Side-chain swaps in a minibinder against Syntaxin-12

The target is Syntaxin-12: GSSGSSGQLRDFSSIIQTCSGNIQRISQATAQIKNLMSQLGTKQDSSKLQENLQQLQHSTNQLAKETNELLKELGSLPLPLSTSEQRQQRLQKERLMNDFSAALNNFQAVQRRVSEKEKESIARSGPSSG

The starting binder is: NILERIKARLKRVKELLEIYEDFEEIVKDLIRQHYPKEEAEKRIKEYEKEMNKVKKIQRELIEEVKEELEEEKEKEKEKQ

Predicted starting complex, target first:
Amino acid sequence: GSSGSSGQLRDFSSIIQTCSGNIQRISQATAQIKNLMSQLGTKQDSSKLQENLQQLQHSTNQLAKETNELLKELGSLPLPLSTSEQRQQRLQKERLMNDFSAALNNFQAVQRRVSEKEKESIARSGPSSG
Amino acid sequence: NILERIKARLKRVKELLEIYEDFEEIVKDLIRQHYPKEEAEKRIKEYEKEMNKVKKIQRELIEEVKEELEEEKEKEKEKQ
């Protein structure tokens, strides 16, 4: 059995695993937001659809914030003594950061589209020539 | 009714601004972790410029929706 837990510290592997799962969830949510957004302006469009979209955006944002905090915690962990192990951890962290960045880029692109749809809705009703 | 729809839109556009602000901080944190300090500062400044444009557009949208809300409230007063 393992021992030597120094209260409050998580190990590297546990944080990597949690972040990986969170990133998958962010990507899945982003795809669902895209799907809901494609239903705007169709017969499926409703107040309920818009509420679902907003809730999904909110929960995805919270998941991204959690993942960011875990990544900062990962960077504060003490380095292993072995240079081989240090190298392995660096590669794992780099992969995780790349995957997170890609998921965030996709989510941001979708959020900008949502803003564009809201702006288009106002622009159509705003300029009125007499 | 119409007033409720405008209030819901205001809530949505305000939350989008909050999401942009939260994501800006996340992206800055990632840049600081990925690059040396001087390179990170340069990339953050460039990203902030881009995000300021996005946030400005969103703030203008919020103001437009607030104006819609005030106009609808004025109509409600005239009805009374």
């Amino acid at each position: 059995g393992s021992s030597g837990s120094s209260g409050q510290l998580r190990d590297f592997s546990s944080i990597i695993q949690t972040c990986s799962g969170n990133i998958q969830r962010i990507s899945q949510a982003t795809a669902q937001i895209k799907n809901l957004m494609s239903q705007l302006g169709t017969k499926q469009d409703s107040s309920k659809l818009q509420e679902n979209l907003q809730q999904l955006q909110h929960s995805t944002n919270q998941l991204a914030k959690e993942t960011n905090e875990l990544l900062k915690e990962l960077g504060s962990l003490p380095l292993p003594l072995s240079t081989s192990e240090q190298r392995q951890q660096r590669l794992q962290k780099e992969r995780l950061m790349n995957d997170f960045s890609a998921a965030l880029n996709n989510f941001q692109a979708v959020q900008r589209r949502v803003s564009e749809k809201e702006k288009e809705s106002i622009a159509r009703s705003g300029p009125s020539s007499g | 009714n119409i007033l409720e729809r405008i209030k819901a839109r205001l809530k949505r556009v305000k939350e989008l601004l909050e999401i942009y602000e939260d994501f800006e901080e996340i992206v800055k944190d990632l840049i600081r972790q990925h690059y040396p300090k001087e390179e990170a500062e340069k990339r953050i400044k460039e990203y902030e410029k881009e995000m300021n444009k996005v946030k400005k557009i969103q703030r203008e949208l919020i103001e437009e929706v607030k104006e819609e809300l005030e106009e609808e409230k004025e109509k409600e007063k005239e009805k009374q």

All structures and binding outcomes here are predictions from a computer model, not laboratory measurements.

Round 1 tries Gln33→Lys on the binder's first helix, where the glutamine rests against the target's Met97. The swap is disfavored by the calculation, so the starting design remains the current lead. Lysine still touches Met97, and the contacts offer no clear explanation, though positive charge may be unwelcome near the target's Lys72 and Lys93.

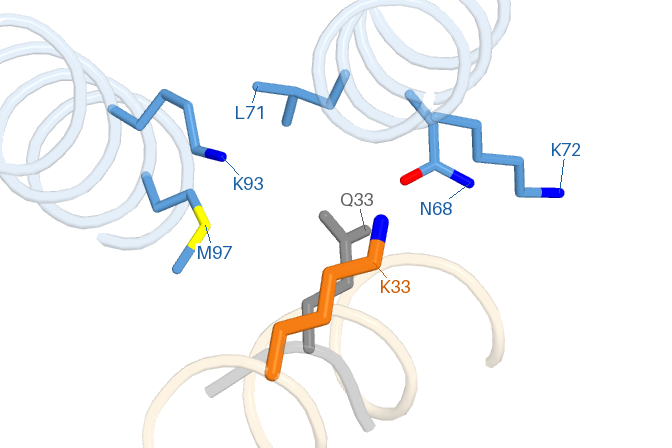
Gln33→Lys near the target's Lys72, Lys93 and Met97, with the old side chain in gray, the new in orange and target residues in blue. Only one of the repeated predictions is pictured each time, with dashes for its possible hydrogen bonds; the description keeps to bonds found in a majority of the models.

Round 2 makes the swap Ile19→Gln, replacing a first-helix residue that lies against the target's Gln57, Asn61 and Gln111. The calculation shows no real preference, and the current lead stays. Glutamine keeps the first two contacts and hydrogen-bonds to Gln111, so this polar patch seems to accept either kind of side chain.

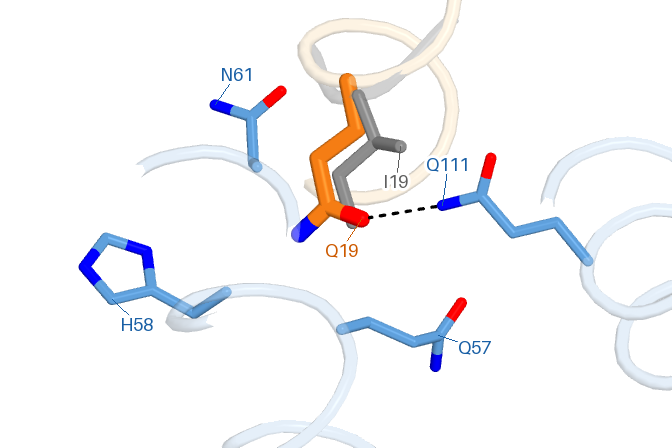
Ile19→Gln among the target's Gln57, His58, Asn61 and Gln111.

Round 3 combines Glu15→Lys/Glu72→Gln. Glu15, on the first helix, hydrogen-bonds to the target's Gln54 and His58, while Glu72, on the second, has no lasting contact. The pair comes out about even and is not kept. Lys15 simply leans on Gln54 and Gln72 stays unengaged, suggesting that the lost hydrogen bonds contribute little.

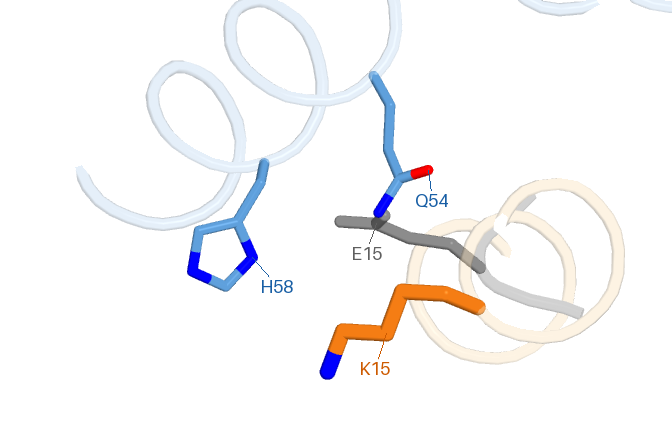
Glu15→Lys beside the target's Gln54 and His58.

In round 4, Leu61→Gln changes a second-helix residue that nestles against the target's Glu118 and Lys119. The calculation strongly disfavors it, and leucine stays. Glutamine loses both contacts and only grazes the target's Ser115. Charged residues have hydrocarbon stems, and leucine probably covers these better than a polar amide can.

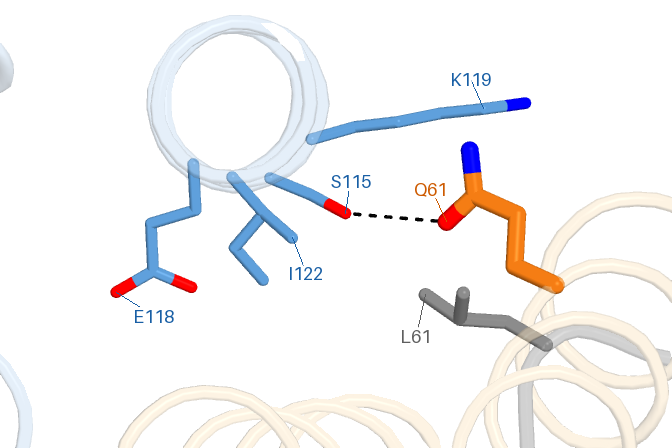
Leu61→Gln with the target's Ser115, Glu118, Lys119 and Ile122.

Round 5 reverses a first-helix charge with Asp22→Lys. The aspartate forms a salt bridge with the target's Lys65 and a hydrogen bond with its Asn61. This swap is disfavored and dropped. Lysine makes neither interaction and hardly reaches Asn61, and placing its positive charge near Lys65 likely adds to the cost.

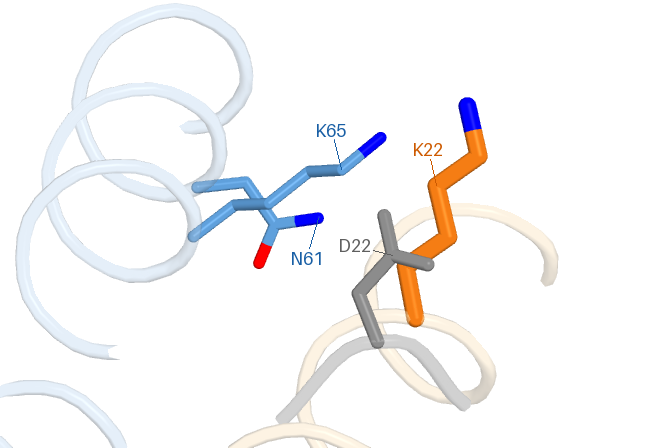
Asp22→Lys next to the target's Asn61 and Lys65.

Round 6 tries Gln33→Asn, shortening the side chain that rests on the target's Met97. The calculation is indifferent, leaving the current lead in place. Asparagine holds on to Met97 and adds a hydrogen bond to the target's Lys93. A neutral amide appears to suit this spot better than lysine does, but an extra exposed hydrogen bond need not bring a gain.

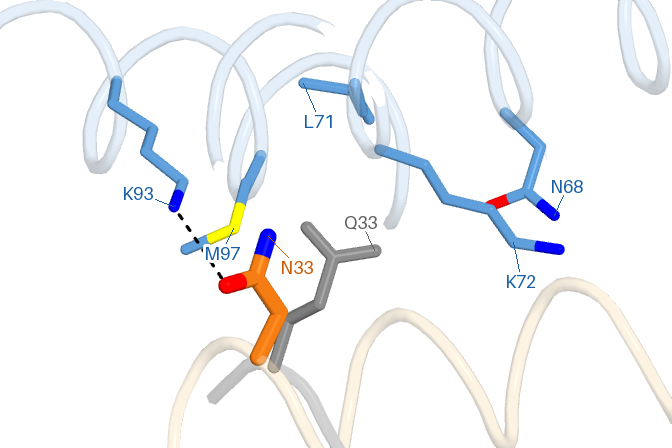
Gln33→Asn near the target's Lys93 and Met97.

Round 7 tests Ile26→Leu, at a first-helix position touching the target's Ala64, Lys65, Asn68 and Phe100. Leucine is disfavored by the calculation and is discarded. It keeps Ala64 and Asn68 but loses Lys65 and Phe100. The two side chains are isomers, so the likely cause is shape: isoleucine branches nearer the backbone and seems to fill this space better.

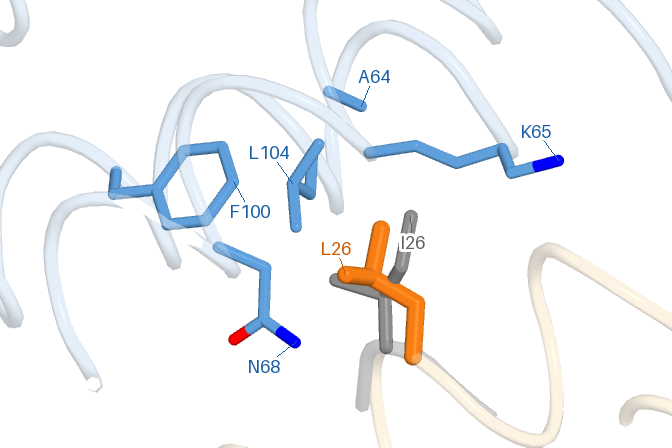
Ile26→Leu among the target's Ala64, Lys65, Asn68 and Phe100.

Round 8 brings Leu30→Phe, one helical turn along, where leucine sits against the target's Met97 and Phe100. The calculation favors the swap, and this design becomes the current lead. The ring retains both partners and also reaches the target's Leu71 and Ser101. This largely nonpolar patch apparently has room that leucine leaves unfilled.

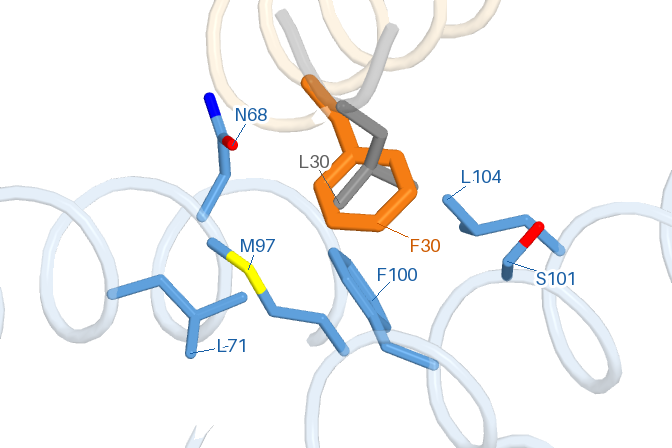
Leu30→Phe with the target's Leu71, Met97, Phe100 and Ser101.

Round 9 adds His34→Asn/Glu68→Met to the Phe30 design. His34, on the first helix, touches the target's Met97, and Glu68, on the second, has no stable partner. The pair is favored, and both swaps join the current lead. Asn34 preserves the Met97 contact, while Met68 now lies on the target's Ile122. That new hydrophobic contact is a plausible reason, but neither swap is tested alone, so the credit cannot be assigned.

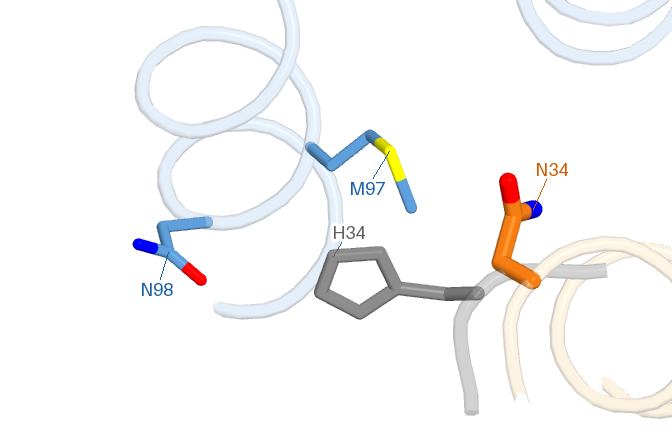
His34→Asn beside the target's Met97 and Asn98.

Round 10 pairs Phe23→Tyr/Glu67→Lys. Phe23, on the first helix, sits among the target's Asn61, Leu104, Phe107 and Gln111, while Glu67, on the second, makes no persistent contact. The result is roughly level with the current lead, and neither swap is retained. Tyrosine keeps the ring contacts and hydrogen-bonds to the backbone of Leu104, and Lys67 finds no partner. The preserved packing may be why so little changes.

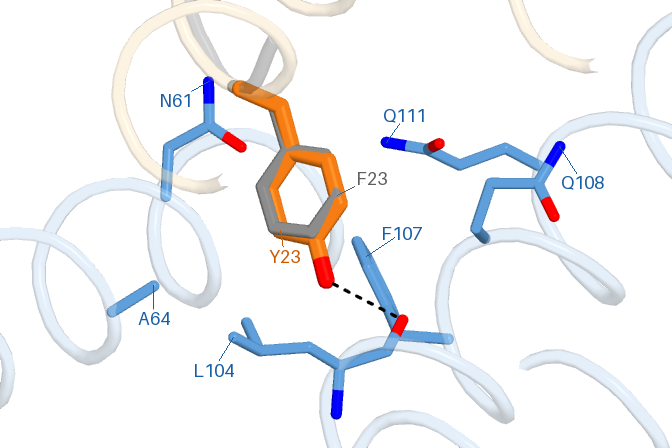
Phe23→Tyr among the target's Asn61, Leu104, Phe107 and Gln111.

Round 11 tries Ile19→His/Val54→Leu. In the current lead, Ile19 touches the target's Gln54, Gln57 and His58, and its backbone hydrogen-bonds to Asn61. The binder's Val54, on the second helix, meets the target's Gln111 and Arg112. The calculation disfavors the combination, which is set aside. His19 loses only Gln54, and Leu54 keeps valine's partners. These small differences do not show which swap is responsible.

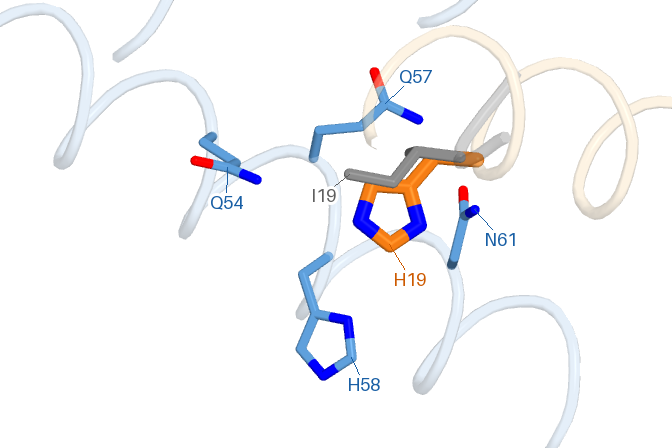
Ile19→His with the target's Gln54, Gln57, His58 and Asn61.

Round 12 takes Phe23→Tyr alone, at the ring bordered by the target's Asn61, Leu104, Phe107 and Gln111. It is neither favored nor disfavored, so phenylalanine remains. The same contacts and the hydrogen bond to the Leu104 backbone appear again. A hydroxyl must give up water to bond at an interface, which may cancel what it earns.

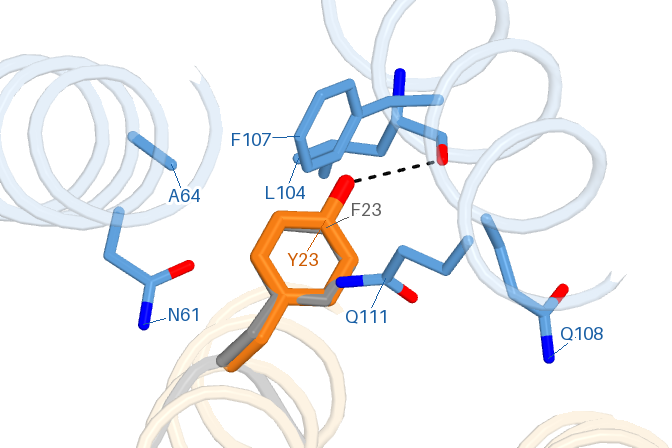
Phe23→Tyr alone, with the target's Asn61, Leu104, Phe107 and Gln111.

Round 13 joins Ile19→Leu/Phe23→Tyr. Ile19 lies along the target's Gln54, Gln57 and His58, with Phe23 a turn away against Leu104, Phe107 and their neighbors. The calculation sees little difference, and the current lead holds. Tyr23 behaves as before, while Leu19 gives up Gln54 but keeps its other contacts. His19 also loses Gln54, so that loss alone is unlikely to explain round 11.

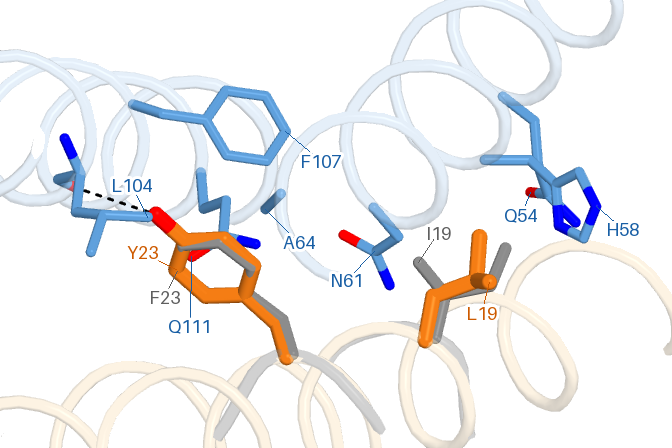
Ile19→Leu/Phe23→Tyr near the target's Gln54, His58, Asn61, Leu104 and Phe107.

Round 14 tests Leu61→Glu, where the binder's leucine now rests on the target's Glu118 and Ile122. The swap is disfavored by the calculation and is not adopted. Glutamate still touches Ile122 but brings its negative charge close to Glu118, and the binder's Arg9 and Arg12 lose their salt bridges to that residue. Repulsion probably contributes, although the result with neutral glutamine suggests that losing the hydrophobic side chain is itself costly.

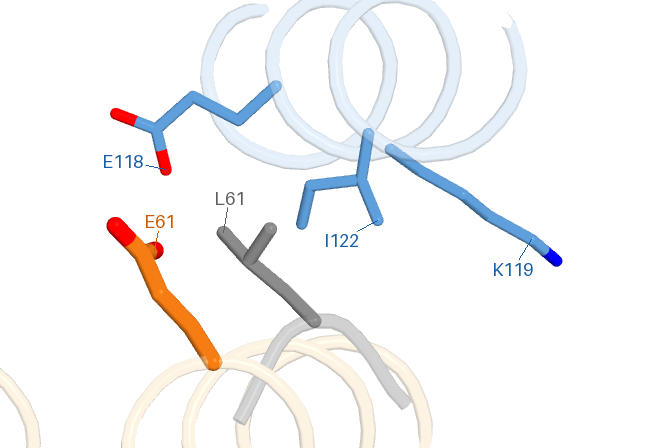
Leu61→Glu beside the target's Glu118, Lys119 and Ile122.

Round 15 makes two second-helix swaps, Val54→Ile/Glu67→Lys. Val54 contacts the target's Gln111 and Arg112, while Glu67 has no regular partner. The calculation rates the pair about equal to the current lead, which is unchanged. Ile54 keeps both contacts and extends to the target's Gln108, and Lys67 again stays free. There seems to be room for another methyl group, with little reward for adding it.

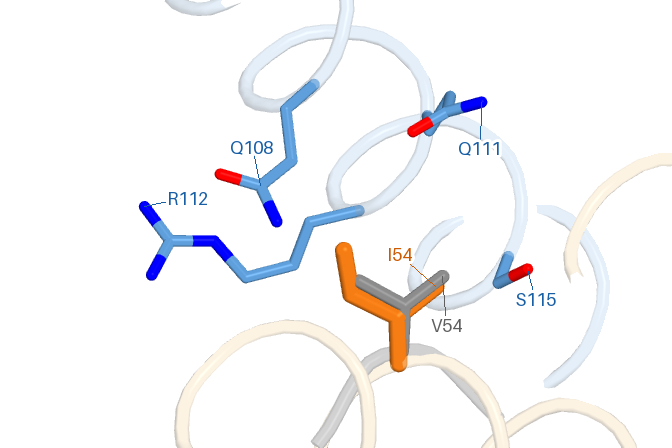
Val54→Ile with the target's Gln108, Gln111 and Arg112.

Round 16 isolates Ile19→Leu, at the position facing the target's Gln54, Gln57 and His58. The prediction hardly moves, and isoleucine is kept. Leucine again loses Gln54 while retaining Gln57, His58 and the backbone hydrogen bond to Asn61. This position appears less sensitive to branching than position 26.

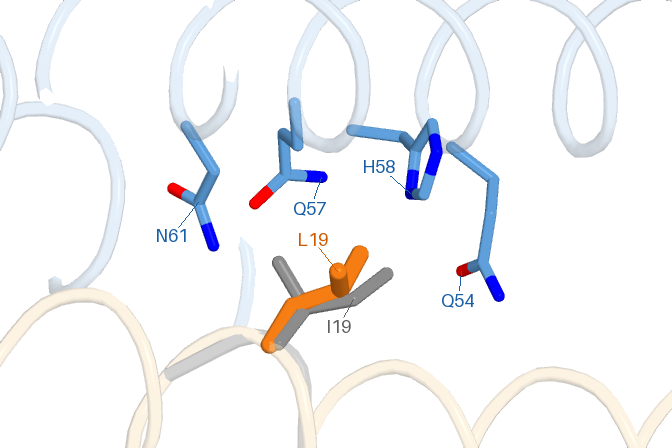
Ile19→Leu among the target's Gln54, Gln57, His58 and Asn61.

Round 17 combines Glu15→Lys/Gln33→Ser. In the current lead, Glu15 only brushes the target's Gln54, and Gln33 leans on its Lys72. The calculation favors neither design, so the swaps are left out. Lys15 settles against Gln54, while the short Ser33 scarcely reaches Lys72. Both positions probably contribute little, although a small gain and a small loss could be cancelling.

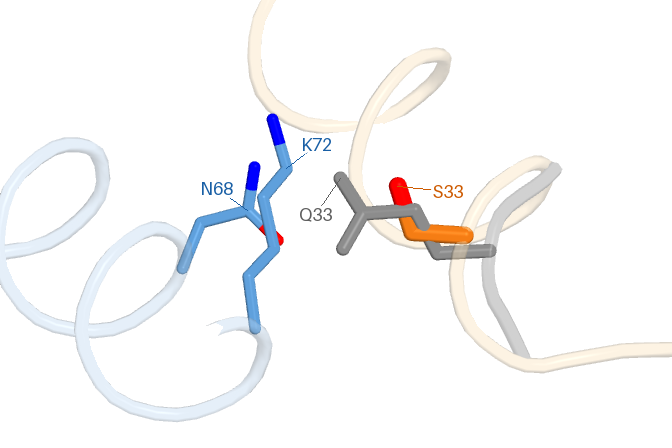
Gln33→Ser near the target's Asn68 and Lys72.

The best design overall is the one from round 9, which carries Leu30→Phe/His34→Asn/Glu68→Met. It is favored over the starting binder, and its interface is predicted with confidence.

Its sequence is: NILERIKARLKRVKELLEIYEDFEEIVKDFIRQNYPKEEAEKRIKEYEKEMNKVKKIQRELIEEVKEMLEEEKEKEKEKQ

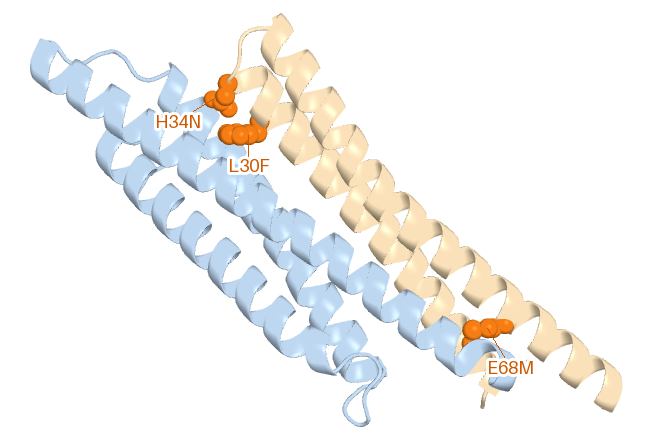
The whole final complex, with the target in pale blue, the binder in pale orange and the side chains that differ from the start as orange spheres.

Against this part of Syntaxin-12, the predictions favor well-fitted hydrophobic side chains on both binder helices. On the first, position 30 prefers phenylalanine to leucine against the target's Leu71 and Phe100, and position 26 prefers isoleucine to leucine beside its Ala64 and Lys65. Position 23 takes either phenylalanine or tyrosine against the target's Leu104 and Phe107. On the second helix, the calculation favors leucine at 61, over the target's Glu118 and Ile122. Met68 extends that patch, though it is supported only together with Asn34.

Polar contacts surround this core in the final model. The binder's Arg9 and Arg12 pair with the target's Glu118, and its Asp29, Glu50 and Glu60/Glu64 pair with the target's Lys72, Arg112 and Lys119, respectively. The binder's Tyr20 and Gln58 hydrogen-bond to the target's Ser115. None of these binder residues is swapped, so their individual worth is untested.

Binder positions 15 and 67 appear tolerant, 19 accepts glutamine or leucine, and 33 accepts neutral polar residues. The predictions argue against glutamine or glutamate at 61, against lysine at 22 or 33, where target lysines are nearby, and against combining His19 with Leu54. Added hydrogen bonds bring no clear predicted gain here, whereas both favored rounds extend nonpolar contact.